Client: The target is a DUF4303 domain-containing protein from Actinomycetes: MQPTESELADAVHRAARAALLDLFRVHPDHRFYYCTLVTSGEGYGPALSAWSAEALAAESERQGCAPLDLKWSYADSPFCCYGEAHLEPVRPLFEARGDLFDLPDDAADAEFELRPRAMETAVARLDAEGVFGTGADRHRVVATVEVPSEDGNDERTLRLNPPEAPTDWAVETGADVVRPAPTDAPSLF

The starting minibinder is: SIEKKINKLWEIAMEIAKILIDIKEEVKEENDDAEEIVEIIIDGIKAVLKFLDYLSKLNKKIKKQ

In silico complex, binder last:
């Protein structure tokens, strides 16, 4: 029997919570400003990445590049793939839902939306539990889910964070903070 | 499709990155030169991930046109 969207969200939530709390415990002197789950365009189970101000400064120096070149890059972080002992067991649950490429187009599109949505639910729960801080401290952290094929990434990030938190992220990444109204006639594609 | 191939390459690159990070942790107390070499290779796989992210964005931009 395949895991439901809710079961995926529960598993991602437990794994991400454990990984993030361990990350924060091991680095209590770090100011984390970015936490993201990362998955492929096919929505197979996530990896975790994060950035702290301290890691950014150190990595900028090590690479000899401007901090802005690294600041929002999940891949460049020394914390990319943190806590894989917690996250690795989640992947078989996503795989148990089958291969998207074996589905008809409409079913594949629905599945592709389902899998990142489960991850978004998990991030929202972490936020509700205070994992990303509370009050003013919450505004210093952007928490999201990244998918490389990304049409929904900007919207998801704005949805998952209080409006004050992603201000620098939006400017520095060039995120589209204004979306066209849906229309029947013109296609923006 | 091109999108399927990009997604598959991304999955492979992420798995390679995870393995290299494990290798780095295993060698870091034993051999500083080995750790430095593994770090360079990790930097390379991170560049591959960024390239695949760029290709994903470019592919979506072309489809929108």
């Amino acid at each position: 029997m395949q895991p439901t969207e809710s079961e995926l969200a529960d598993a991602v939530h437990r794994a991400a919570r454990a990984a993030l709390l361990d990350l924060f415990r091991v680095h209590p002197d770090h100011r984390f400003y970015y936490c993201t789950l990362v998955t492929s365009g096919e929505g197979y189970g996530p990896a975790l990445s994060a950035w702290s101000a301290e890691a950014l400064a150190a990595e900028s120096e090590r690479q000899g590049c401007a901090p802005l070149d690294l600041k929002w890059s999940y891949a460049d972080s020394p914390f990319c793939c943190y806590g894989e002992a917690h996250l690795e067991p989640v992947r078989p649950l996503f795989e148990a839902r089958g291969d998207l490429f074996d589905l008809p187009d409409d079913a594949a599109d629905a599945e592709f939306e389902l899998r990142p949505r489960a991850m978004e639910t998990a991030v929202a729960r972490l936020d509700a539990e205070g994992v990303f801080g509370t009050g003013a401290d919450r505004h210093r952290v952007v928490a999201t889910v990244e998918v490389p094929s990304e049409d929904g990434n900007d919207e998801r990030t704005l949805r998952l964070n209080p409006p004050e938190a992603p201000t620098d992220w939006a400017v520095e990444t060039g995120a589209d903070v204004v979306r066209p109204a849906p229309t029947d006639a013109p296609s923006l594609f | 499709s091109i999108e399927k191939k990009i997604n598959k390459l991304w999955e492979i690159a992420m798995e390679i990155a995870k393995i290299l990070i494990d290798i780095k942790e295993e060698v870091k107390e034993e051999n500083d030169d080995a750790e430095e070499i593994v770090e360079i290779i990790i930097d390379g796989i991170k560049a591959v991930l960024k390239f695949l992210d760029y290709l994903s964005k470019l592919n979506k931009k072309i489809k929108k046109q």

Consultant: All structures and binding outcomes here come from computational prediction, not measurement.

Client: How do you rate Met14Asp/Lys50Arg/Lys60Ile as a change to the binder?

Consultant: Very harmful, by prediction. In the parent sequence, Met14 in helix 1 rests against the target's Cys81. In helix 2, Lys50 forms a salt bridge with the target's Asp76, and Lys60 hydrogen-bonds to its Ser149 backbone. The mutant cannot be placed reliably on the target, so the cause is unclear, though burying aspartate in place of methionine could be costly.

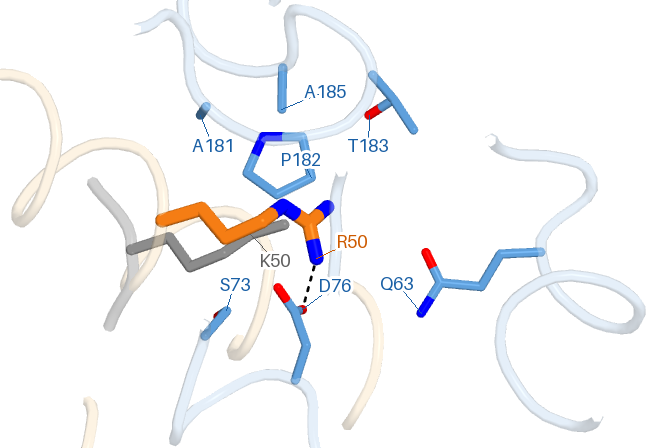
Lys50Arg near the target's Ser73 and Asp76, with the old side chain gray, the new one orange and target residues blue. The close-ups each come from a single predicted structure, whose polar contacts are dashed; the description keeps to bonds found in a majority of the models.

Client: Assume Trp10Arg/Glu11Asp/Lys60His is introduced. Does binding drop?

Consultant: Yes, it is predicted to drop sharply. Trp10 lies against the target's Val38, Thr39, Ser40, Tyr74 and Pro148, and hydrogen-bonds to Tyr74. Arginine retains only Pro148. Asp11 gives up glutamate's bonds to the target's Ser40 and Arg91 and sits near its negative Glu42, while His60 shifts to its Asp151. Losing the broad ring plausibly matters most.

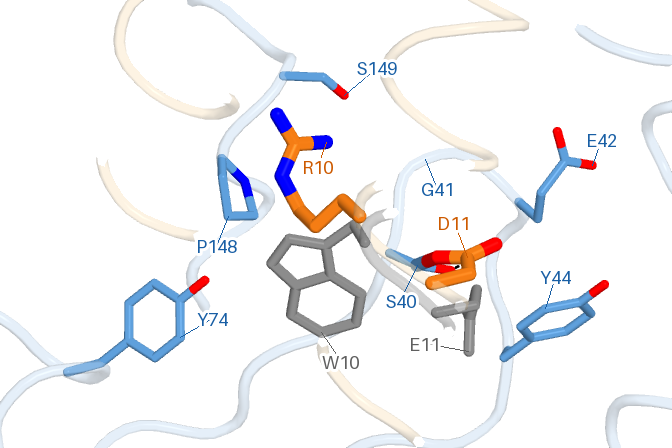
Trp10Arg/Glu11Asp among the target's Ser40, Glu42, Tyr74 and Pro148.

Client: If we make Glu11Phe/Glu39Arg/Lys63His, do we lose affinity?

Consultant: Yes, predicted affinity falls. Phe11 touches the target's Tyr44 but cannot make glutamate's polar bonds. In helix 2, Arg39 turns a salt bridge with the target's Arg62 into a likely repulsion. Position 63 has no stable contact either way.

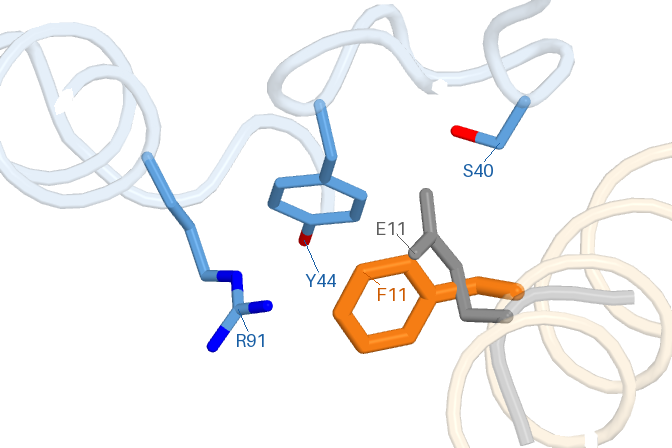
Glu11Phe beside the target's Ser40, Tyr44 and Arg91.

Client: Would you estimate that Trp10Asn/Lys50Arg/Lys57Asn improves, impairs or maintains binding?

Consultant: It is predicted to impair it severely. Arg50 preserves the salt bridge to the target's Asp76, and Asn57 gains a hydrogen bond to its Glu150. But little Asn10 reaches only the target's Gly41 and Pro148, and both it and the binder's Asp53 lack the parent's hydrogen bonds to Tyr74. That again suggests the tryptophan site.

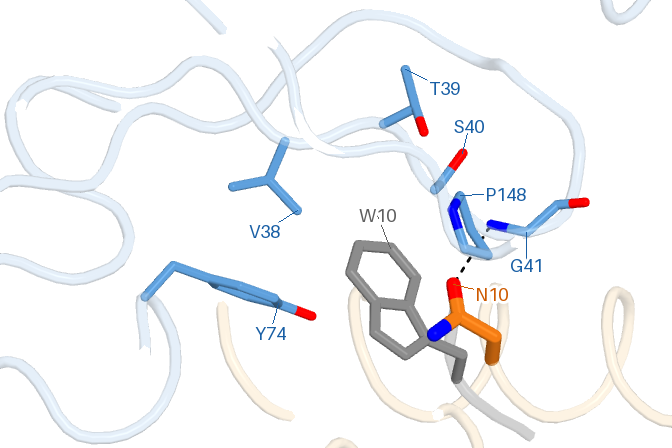
Trp10Asn with the target's Val38, Gly41, Tyr74 and Pro148.

Client: Is the Glu3His/Asp43Glu/Lys50Tyr version a better binder than the parent sequence?

Consultant: No, it is predicted to be far poorer. The parent's Glu3 only grazes the target, while Asp43 and Lys50 pair with the target's Arg62 and Asp76. Tyrosine lacks the charge for that pairing, but with no dependable model of the bound mutant, blame is hard to assign.

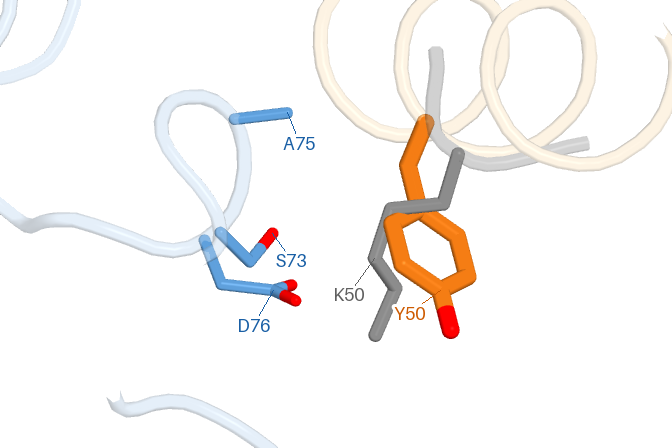
Lys50Tyr near the target's Ser73, Ala75 and Asp76.

Client: Does Lys4Gln/Lys18Tyr weaken or strengthen the binder's grip?

Consultant: It weakens the modelled grip. Gln4 still touches the target's Phe101, and Tyr18 its Cys81 and Glu84, but the salt bridge to Glu84 is gone. Both mutations remove positive charge facing an acidic target, which may contribute.

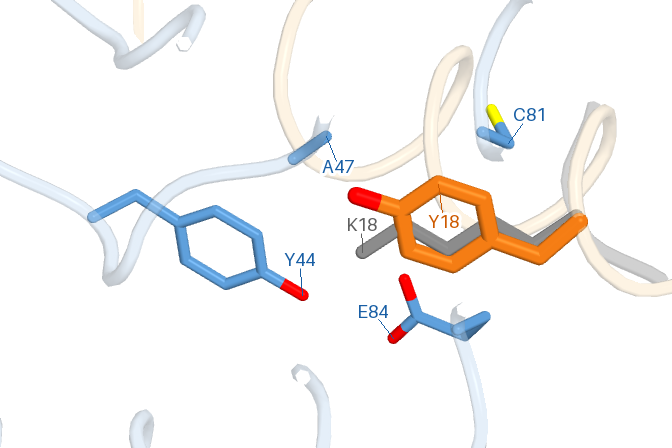
Lys18Tyr beside the target's Cys81 and Glu84.

Client: How would you rate Lys50Ile/Ser56Asp/Lys64Arg?

Consultant: Strongly harmful, according to the predictions. Ile50 trades the salt bridge with the target's Asp76 for contact with its Ala75. Asp56 still touches the target's Ser149 but brings negative charge to an acidic loop, where Arg64 keeps lysine's pairing with Asp151. The charge changes at 50 and 56 are both suspects.

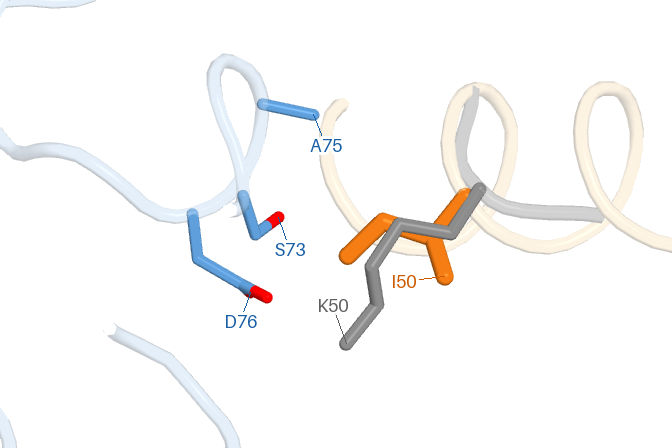
Lys50Ile next to the target's Ala75 and Asp76.

Client: Suppose we introduce Trp10His/Lys60Tyr. Is binding expected to drop?

Consultant: No, it is predicted to stay about level. His10 touches the target's Ser40 and Tyr44 and hydrogen-bonds to its Tyr44 and Tyr74. Tyr60 leaves the target's Ser149 for Asp151. A smaller ring may suffice at position 10 if it still bonds to Tyr74. With no gain, the parent sequence stays.

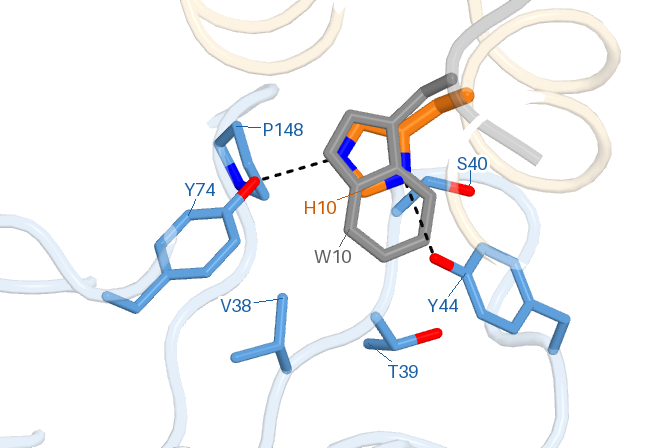
Trp10His with the target's Ser40, Tyr44 and Tyr74.

Client: Does Glu3Gly/Asn7Asp/Glu39Ser cost us affinity?

Consultant: No, predicted affinity is roughly kept. Gly3 loses only a glancing contact, and Asp7 stays against the target's Gly41 and Glu42 despite the like charge. Ser39 drops the salt bridge to the target's Arg62, while the binder's Glu15 gains one with Arg91. The bridge at 39 seems dispensable, and the parent sequence again stays.

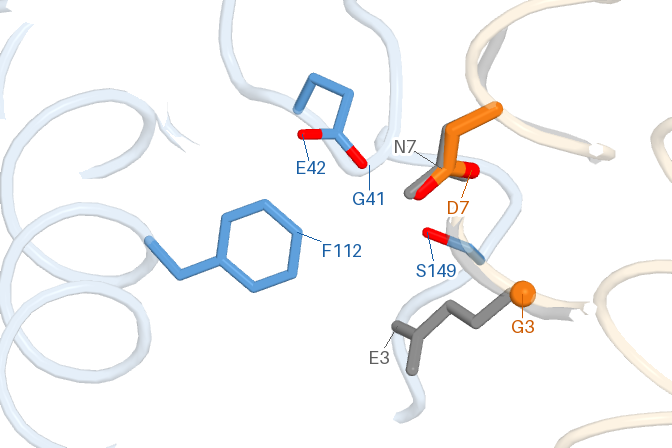
Asn7Asp/Glu3Gly near the target's Gly41, Glu42 and Ser149.

Client: What is your estimate for Lys4Arg/Lys18Ile/Asp22Lys: improved, impaired or maintained binding?

Consultant: Improved, the predictions say. Along helix 1, Arg4 keeps its contact with the target's Phe101 and adds a salt bridge to Asp99. Lys22 pairs with the target's Glu88, where aspartate made no lasting contact. Ile18 lies against the target's Cys81 and Glu84, shedding both lysine's salt bridge and its like-charge encounter with Arg91. Tyr18 lost that bridge too, so the new charge pairs or isoleucine's shape may make the difference. This becomes the parent sequence.

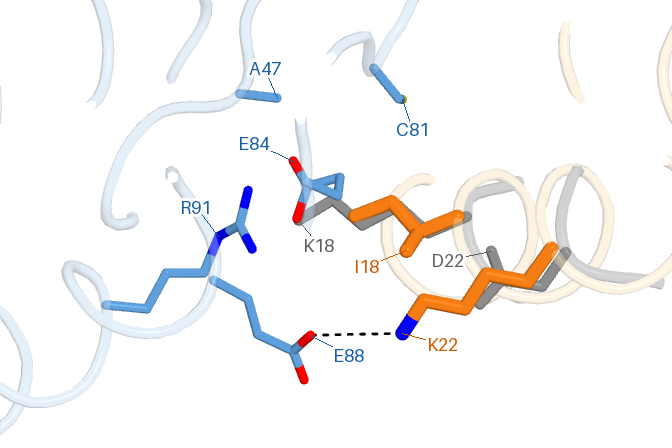
Lys18Ile/Asp22Lys facing the target's Cys81, Glu84, Glu88 and Arg91.

Client: Does the Ala17Leu/Ser56Lys version bind better than this parent sequence?

Consultant: Yes, it is predicted to be the better binder. Leu17 reaches the target's Cys81, which alanine did not, extending the hydrophobic contact beside the binder's Met14 and Ile18. Lys56 keeps serine's contact with the target's Ser149 and adds a hydrogen bond to the Pro148 backbone. Longer side chains may help at either site, and both carry forward.

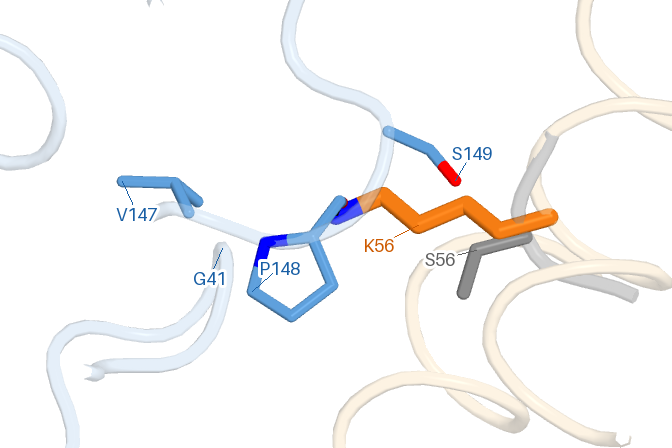
Ser56Lys beside the target's Pro148 and Ser149.

Client: Is the grip weakened or strengthened by Glu11Arg/Glu35Tyr/Lys57Ala?

Consultant: Strengthened, in the prediction. Arg11 gives up the hydrogen bond to the target's Ser40, stays against Tyr44 and forms a salt bridge with Glu42, which aspartate and phenylalanine could not. Position 35 stays clear of the target, and Ala57 only skims its Ser149. The binder's Arg4 also picks up the target's Asp102. Better charge matching is a plausible reason, and all three mutations enter the parent sequence.

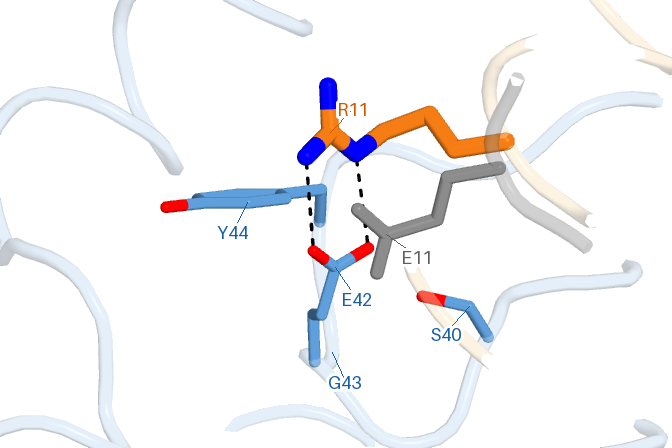
Glu11Arg with the target's Ser40, Glu42 and Tyr44.

Client: What rating does Arg4Glu/Asn7Asp/Lys56Asp get?

Consultant: Its predicted effect is very harmful. Glu4 loses the salt bridges to the target's Asp99 and Asp102. Asp56 loses the hydrogen bond to the target's Pro148 and the parent's salt bridge with Glu150. Asp7 sits by the target's Glu42, but that was tolerated earlier, so the charge reversals are likelier causes.

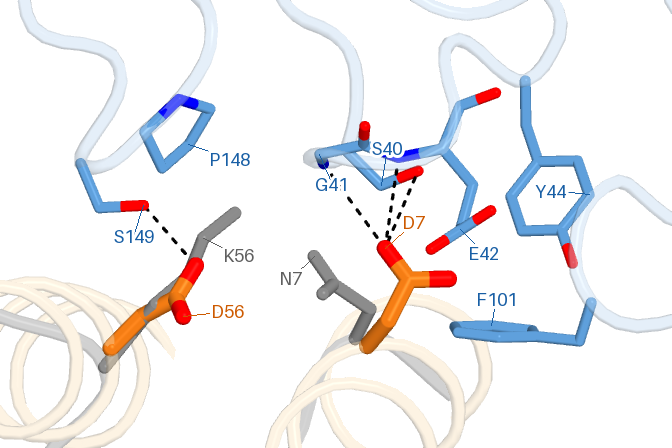
Asn7Asp/Lys56Asp near the target's Glu42, Pro148 and Ser149.

Client: With Trp10Tyr/Lys56Asp in place, would binding fall?

Consultant: Yes, a steep fall is predicted. Tyr10 touches the target's Ser40 and Pro148, but neither it nor the binder's Asp53 hydrogen-bonds to the target's Tyr74. Asp56 again forfeits lysine's bonds. An aromatic ring alone may be insufficient at 10, though Asp56 could account for the fall itself.

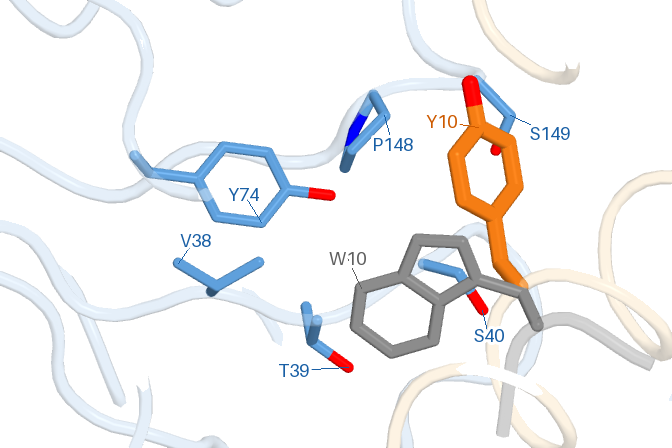
Trp10Tyr with the target's Ser40, Tyr74 and Pro148.

Client: If we make Asn7Phe/Met14Phe, is affinity lost?

Consultant: Yes, computed affinity falls a long way. Phe7 reaches the target's Phe101 but loses asparagine's hydrogen bond to the Gly41 backbone. Phe14 adds the target's Ala47 to its Cys81 contact, while the binder's Leu49 comes away from Ala75. The rigid rings may disturb the fit, although the contacts hardly explain so large a loss.

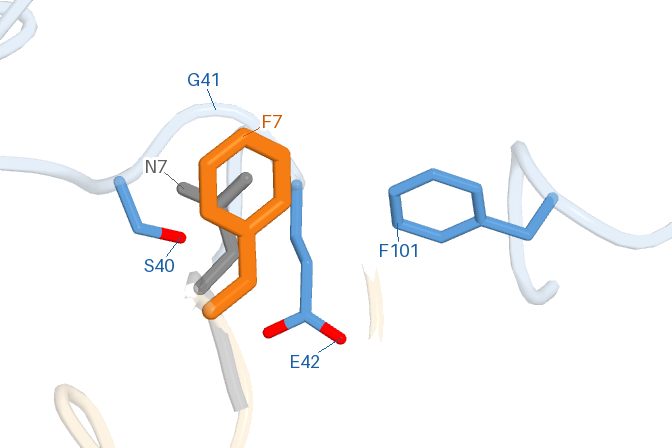
Asn7Phe among the target's Ser40, Gly41, Glu42 and Phe101.

Client: Which design comes out best overall?

Consultant: The one carrying Lys4Arg/Glu11Arg/Ala17Leu/Lys18Ile/Asp22Lys/Glu35Tyr/Ser56Lys/Lys57Ala. It is predicted to bind far better than the start, with a confidently modelled interface.

Its sequence is: SIERKINKLWRIAMEILIILIKIKEEVKEENDDAYEIVEIIIDGIKAVLKFLDYLKALNKKIKKQ

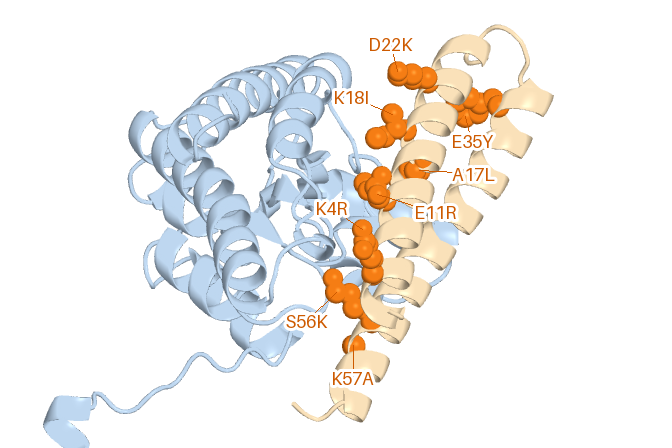
The final complex, with the target pale blue, the binder pale orange and side chains that differ from the start as orange spheres.

Client: What does this target want from a binder?

Consultant: Every step combines mutations, so individual preferences are inferences. On helix 1, the predictions favor a ring at 10 that hydrogen-bonds to the target's Tyr74, tryptophan or possibly histidine, with a small polar residue at 7. They favor aliphatic side chains at 14, 17 and 18 around the target's Cys81, and positive ones at 4, 11 and 22, facing its Asp99 and Asp102, Glu42, and Glu88 respectively.

On helix 2, they favor lysine at 50 for the target's Asp76 and at 56 for its Pro148 and Glu150. The best design also keeps Asp43 against the target's Arg62 and Asp53 against its Tyr74.

They weigh against acidic residues at 4, 14 and 56, arginine at 39, phenylalanine at 7 and 14, and replacements at 10 that lose the bond to the target's Tyr74.